Shaping a minibinder against a Streptomyces acetyltransferase

The target is a GCN5 family acetyltransferase from Streptomyces, possibly one domain of it: MALRDETLTRTRQASPDDLWPVNELHERCSARSRLLRYQRAKDRLTEREWRLLSDPARGWTFLTHPKDASDHIIGITHLMRLPDEPGAVELAMLVEDAWQSKGLGTALTLRAVALAQATGQHTLMASVLAVNHRALALVRRVCPSCTVAEGGERTFRMRL

We start from this 64-residue minibinder: MLKLLKVLEKENPNSKSRFFFFKSEDYGPILVVITDYKSGSRDVFVDMLPPEKFKKIIKEVEEN

Here is the predicted structure of the unmutated complex.
């Protein structure tokens, strides 16, 4: 996948064995990027948390890396089933600060939408803090017609 | 944003694959492949592809 600055990336499905490079990503992320992703302070994932996030029964988790550096994870994309709403999936992303604003977030979002459509999901959701202006701009770009719940956390719903 | 262009199916002895070909407005084509095995398991593949590889996969699936 080519970024706006022509840097090449690859995206692969995560496995339980990826905890170490995933936590290397968390360490390189700013505290703000982690706060915006998790909506609370969070420095790293535990083995138990990662096992749940990488469980194929719960949905899909993808890791993004530069083409020539497969152990250098720069992004994580989650597309997770909502247990209380069959046919709905929730999108969440963490991208390393130095790799933000290069078109990667939009490309990964489109990839997630395609996967959700092909697997027969009826709704894709995302919850974004109102102060997360980069993510809000991305959602508006991808889904100008999405419904939005008001508040300090904005919940977007895309009909698929 | 995304437009589904084509769905192709390929049946093999122990599985069936469905190929979903999408066009994006400002990004490269996207392929999703869902393979359902007779065992009940399912594999999912998703990637953005160069246009030439996209066309090659369509041709290979349609010829088999």
């Amino acid at each position: 996948m080519a970024l706006r600055d022509e840097t090449l990336t690859r995206t692969r499905q995560a496995s339980p064995d990826d905890l170490w490079p995933v936590n290397e990503l968390h360490e390189r992320c700013s505290a703000r990027s982690r706060l915006l992703r998790y909506q609370r302070a969070k420095d790293r994932l535990t083995e138990r948390e990662w096992r749940l996030l990488s469980d194929p029964a719960r949905g899909w988790t993808f890791l993004t890396h530069p083409k020539d550096a497969s152990d250098h994870i720069i992004g994580i994309t989650h597309l997770m089933r909502l247990p209380d709403e069959p046919g709905a999936v929730e999108l969440a992303m963490l991208v390393e600060d130095a790799w933000q604003s290069k078109g990667l977030g939009t490309a990964l979002t489109l990839r997630a939408v395609a996967l959700a459509q092909a697997t027969g999901q009826h709704t894709l959701m995302a919850s974004v803090l109102a102060v997360n202006h980069r993510a809000l701009a991305l959602v508006r770009r991808v889904c100008p017609s999405c419904t939005v719940a008001e508040g300090g956390e904005r919940t977007f719903r895309m009909r698929l | 944003m995304l437009k589904l262009l084509k769905v192709l199916e390929k049946e093999n002895p122990n599985s069936k694959s469905r190929f979903f070909f999408f066009k994006s407005e400002d990004y490269g084509p996207i392929l999703v492949v869902i393979t359902d095995y007779k065992s009940g398991s399912r594999d999912v593949f998703v990637d953005m592809l160069p246009p030439e590889k996209f066309k090659k996969i369509i041709k290979e699936v349609e010829e088999n």

The site centers on a target helix running through T106, A107, L110, R111, V113, A114, L115, Q117, A118 and T119, with target strand residues M1, Q13, W60 and F62 nearby. The binder lays a sheet of four strands against this largely nonpolar helix face. All the structures here are computed, and every change in binding is a model's judgment of the interface, not a measurement.

We begin with K55->E, a charge reversal in the binder's helix, where the lysine has no steady contact with the target. Predicted binding stays about the same. The glutamate makes no steady contact either, which probably explains why the charge matters so little.

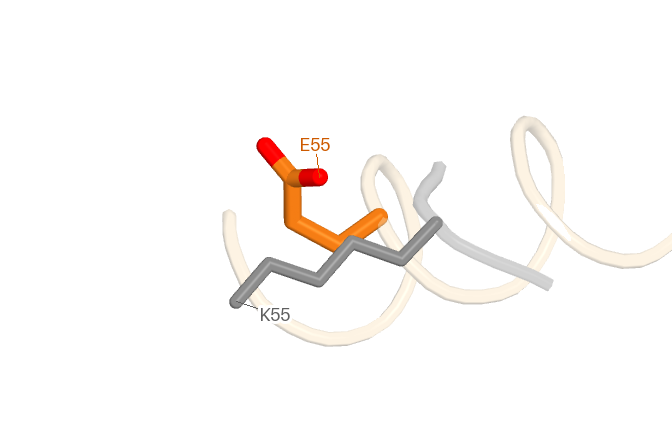
The binder's K55->E, with no target residue close enough to draw, in a scheme where old side chains are gray, new ones orange and target residues blue. Here and below, any dashes link polar atoms that lie close in one sampled model; some don't hold up in repeat predictions, and the text doesn't count them.

Next is M1->F, at the binder's first residue, a loop methionine that rests on target L110. Computed binding goes down. The phenylalanine leaves L110 and only grazes target V142 and P144, although binder V44 and M48 pick up target W60 and R111, respectively. A rigid ring may be unable to settle where the flexible methionine lies.

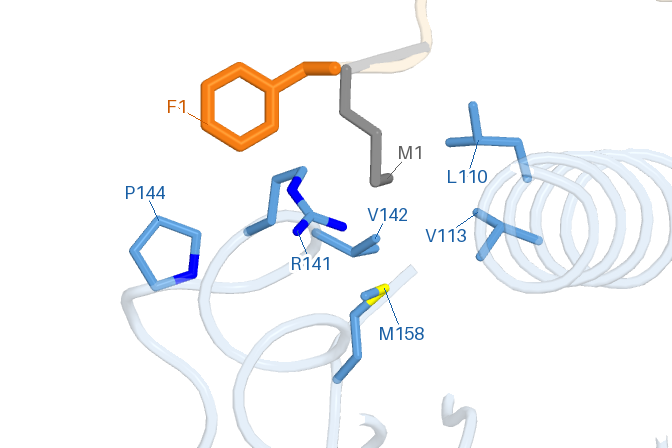
The binder's M1->F, with target L110, V113, R141, V142, P144 and M158.

Now we take Y27->Q with M48->I. Binder Y27, in strand 3, covers target T106, A107 and L110, while M48, in strand 4, touches the target's M1 and A107. The variant ranks about level with the starting design. The glutamine keeps A107 and L110 but gives up T106, and the isoleucine keeps both of methionine's partners. With most of the packing preserved, the pair seems tolerated, but it is not carried forward.

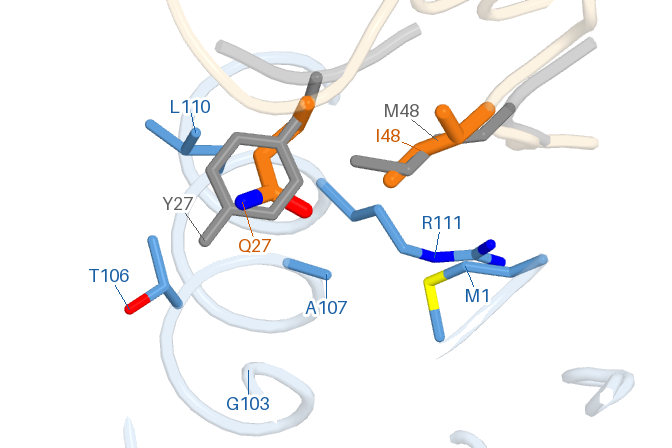
The binder's Y27->Q and M48->I, with target M1, G103, T106, A107, L110 and R111.

In strand 1, L2->E replaces a binder leucine that sits against target V113 and A114. This is predicted to impair binding severely. The model no longer places the binder with confidence, so we have no new contacts to read. A plausible cause is the cost of taking a carboxylate out of water and pressing it against a nonpolar patch.

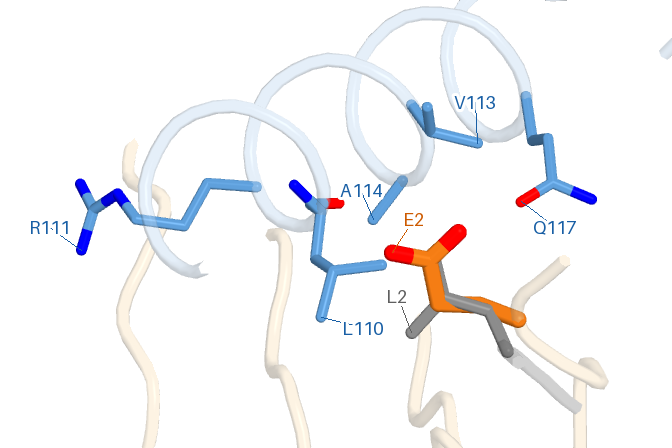
The binder's L2->E, with target L110, R111, V113, A114 and Q117.

V46->W changes strand 4, where the binder's valine packs against target R111 and L115 and makes a backbone hydrogen bond to R111. Predicted binding is far weaker, and again no reliable pose emerges. Tryptophan is probably too bulky for a spot where the strand runs so close to the helix.

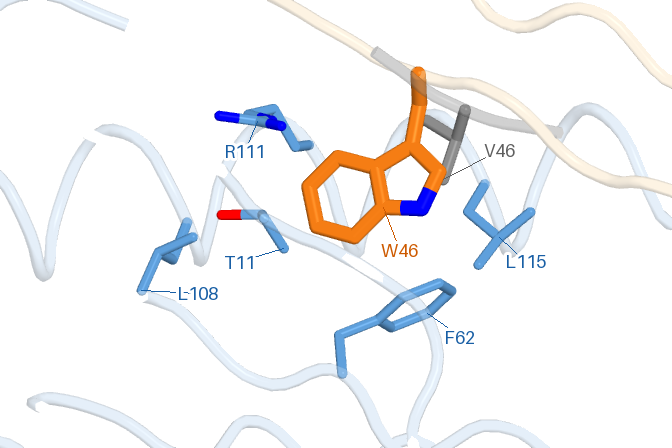
The binder's V46->W, with target T11, F62, L108, R111 and L115.

The next variant combines S24->H and M48->F. Binder S24, in strand 2, only brushes target L110, and M48 lies on the target's M1 and A107. Computed binding goes up, and this becomes the best design so far. The histidine now packs against L110, and the phenylalanine reaches L110 too while retaining methionine's contacts. Covering that leucine more fully is a likely benefit, though we cannot divide the credit between the two substitutions.

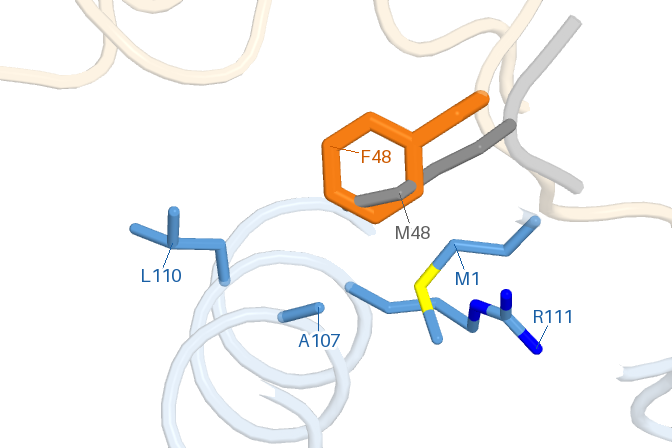
The binder's M48->F, with target M1, A107, L110 and R111.

On that background, F48->Y adds a hydroxyl to the binder ring that touches target M1, A107 and L110. The variant ranks lower. The tyrosine abandons those partners for target E6, and the interface shifts, with binder Y27, I30 and V44 gaining target A2, R111 and F62, respectively. The hydroxyl may favor more polar surroundings and draw the ring off the helix. We keep phenylalanine.

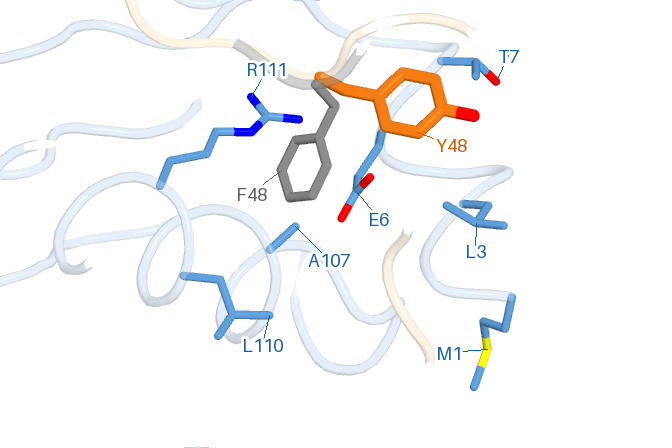
The binder's F48->Y, with target M1, L3, E6, T7, A107, L110 and R111.

Earlier in strand 4, R42->Q replaces a binder arginine with no lasting target contact. The substitution is predicted to improve binding, and it joins the best design so far. The glutamine hydrogen bonds to target W60, while binder V44 gains a backbone hydrogen bond to target Q13 and packing against F62. A shorter, neutral side chain seems to let this end of the strand settle against the target's strands.

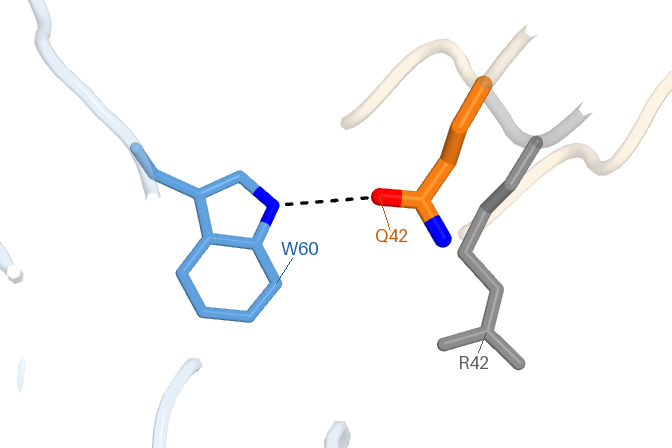
The binder's R42->Q, with target W60.

Then comes F19->Y with V46->I. Binder F19, in strand 2, has no steady target partner; V46 now touches target F62 and R111 and still has its backbone hydrogen bond. Computed binding hardly moves. The tyrosine finds no partner either. The isoleucine keeps valine's contacts and adds target L115, but binder V32 loses L115, so this looks like an exchange. Neither substitution is kept.

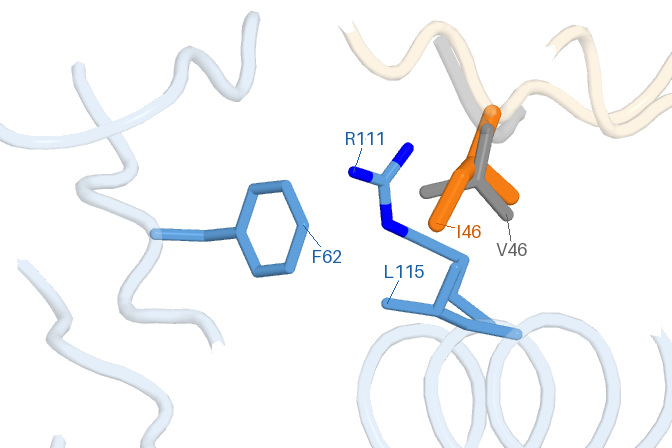
The binder's V46->I, with target F62, R111 and L115.

Another variant pairs V46->I with P51->K. The valine again starts on target F62 and R111, and the proline, in the binder's helix, makes no steady contact. The ranking is essentially unchanged. The lysine stays clear of the target, and the isoleucine trades F62 for L115 while holding R111. Binder V44 gains packing on target Q13, but I30 loses target L110 and V32 loses L115. Gains and losses may cancel, and we leave this pair behind.

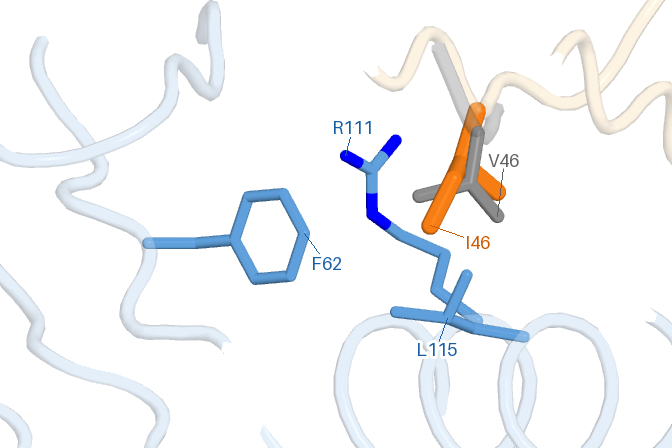
The binder's V46->I, with target F62, R111 and L115.

With S41->R, we put a long, charged side chain in strand 4, where the binder's serine has no steady target contact. Predicted binding is much as before, so serine stays. The arginine also fails to engage the target, even though its neighbor Q42 does, as we might expect when side chains alternate between the faces of a strand.

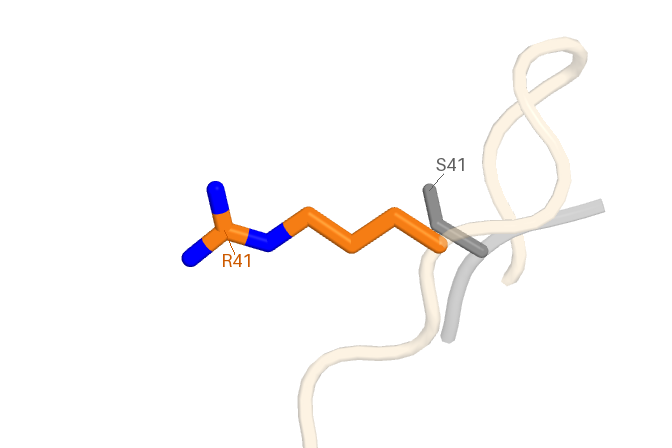
The binder's S41->R, with no target residue near enough to appear.

Now consider L2->R with F20->Y. Binder L2 lies on target V113 and A114, and F20, in strand 2, lies on A118. Computed binding goes down. Both new residues keep those contacts, and both add hydrogen bonds, the arginine to target Q117 and the tyrosine to the backbone of A118. However, binder H24 loses target L110, and V46 swaps F62 for L115. The new bonds may not repay the disturbed packing and the water that polar groups must shed, but we cannot single out either substitution.

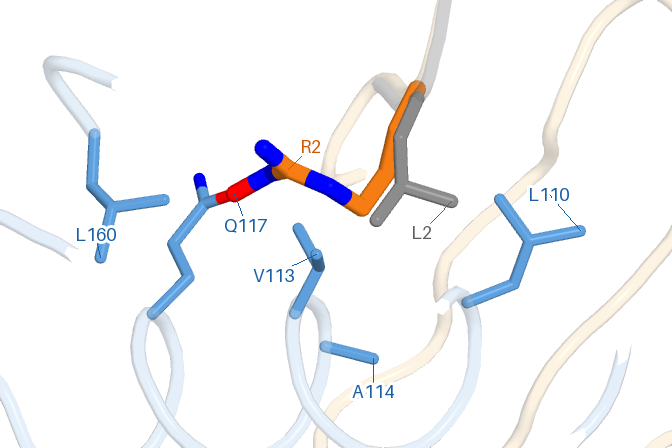
The binder's L2->R, with target L110, V113, A114, Q117 and L160.

F20->K comes with D43->S. The binder's phenylalanine covers target A118, and its aspartate, in strand 4, just skims target Q13. This variant ranks below the best design so far. The lysine still lies against A118 and hydrogen bonds to its backbone, while the serine touches Q13 as lightly as before. A flexible, charged chain may cover alanine less well than a ring, or serine may affect the strand; the contacts do not decide it.

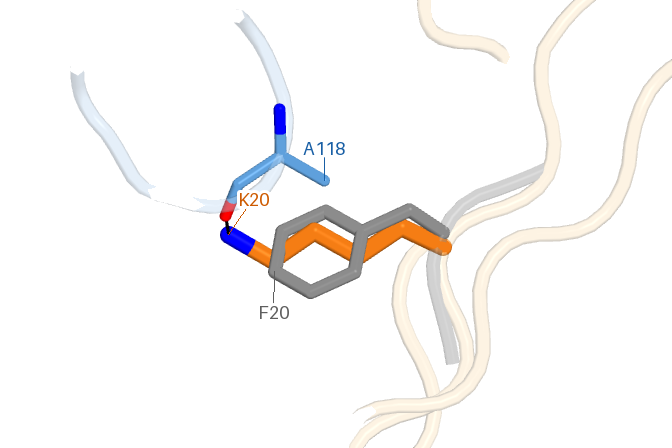
The binder's F20->K, with target A118.

We move to P29->Y, in the binder's strand 3, and I58->M, in its helix. Neither original residue has a steady target contact. Predicted binding is stronger, and both substitutions are carried forward. Neither new residue has a steady contact either, so the interface does not explain the gain. Removing proline might make the strand more regular, or methionine might alter the binder's internal packing, but both ideas are guesses.

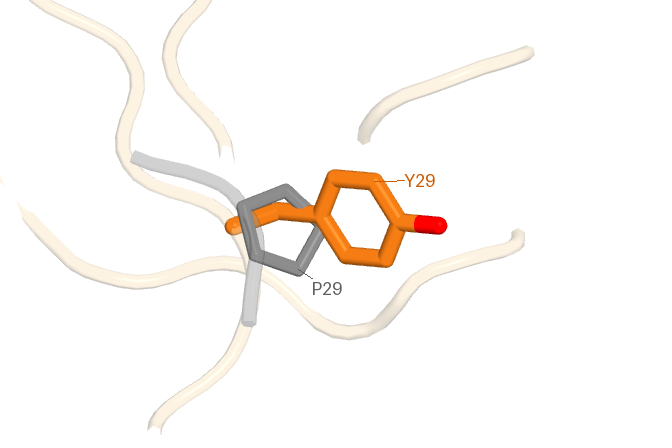
The binder's P29->Y, with no target residue close enough to be shown.

Here is V46->I by itself, replacing the binder valine that packs on target F62 and R111. Computed binding is about unchanged, and valine remains. The isoleucine preserves those contacts and the backbone hydrogen bond, and adds target L115, while binder V32 and V44 both lose L115. The extra carbon seems simply to take over packing that its neighbors supplied.

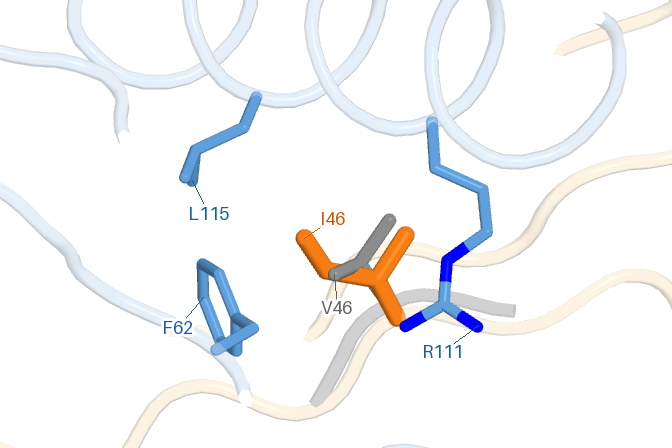
The binder's V46->I alone, with target F62, R111 and L115.

F22->Y is combined with D43->P. Binder F22, in strand 2, spreads over target A114, Q117 and A118, and D43 has only a glancing contact with Q13. The variant ranks about the same and is not kept. The tyrosine retains the packing and adds hydrogen bonds to the backbone of A114 and A118. The proline still skims Q13, but binder Q42 loses its hydrogen bond to target W60. A gain in one place may offset a loss in the other.

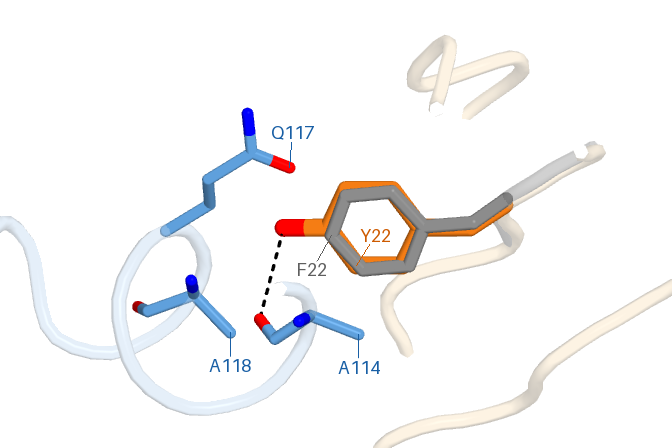
The binder's F22->Y, with target A114, Q117 and A118.

The best design overall carries S24->H, P29->Y, R42->Q, M48->F and I58->M. It ranks far higher than the start, with a confidently predicted interface, and this is its sequence: MLKLLKVLEKENPNSKSRFFFFKHEDYGYILVVITDYKSGSQDVFVDFLPPEKFKKIMKEVEEN

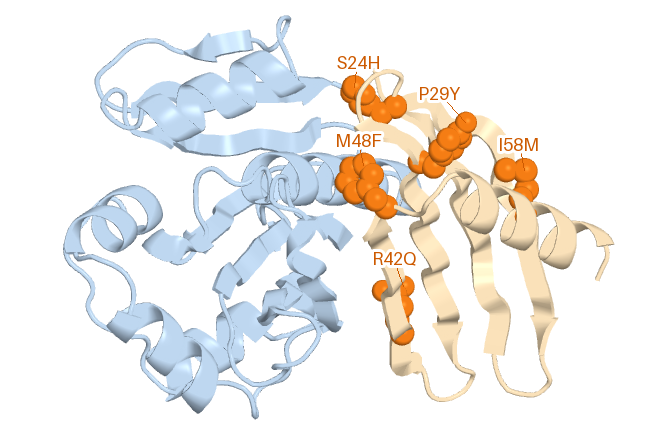
The whole final complex, with the target pale blue, the binder pale orange and the side chains that differ from the start as orange spheres.

So what does this target want? The predictions favor broad, largely nonpolar coverage of its helix. Binder H24, Y27, I30 and F48 gather around target L110, with phenylalanine preferred to tyrosine at 48. Binder L2 covers target V113 and A114, while the rings of F20 and F22 and the branched side chains of V32 and I34 surround target A118.

Along binder strand 4, the predictions favor a neutral glutamine at 42 that bonds to target W60, and compact hydrophobic residues at 44 and 46, where backbone hydrogen bonds reach target Q13 and R111. Valine and isoleucine serve about equally at 46. In the final model, binder D47 also forms a salt bridge with target R111, although no variant tests it.

The predictions argue most strongly against glutamate at binder position 2 and tryptophan at 46, and also against phenylalanine at 1. They suggest caution in trading nonpolar side chains for polar ones at 2 and 20, since variants that do so rank lower despite added hydrogen bonds. And they favor keeping Y29 and M58 together, even though neither makes steady contact with the target.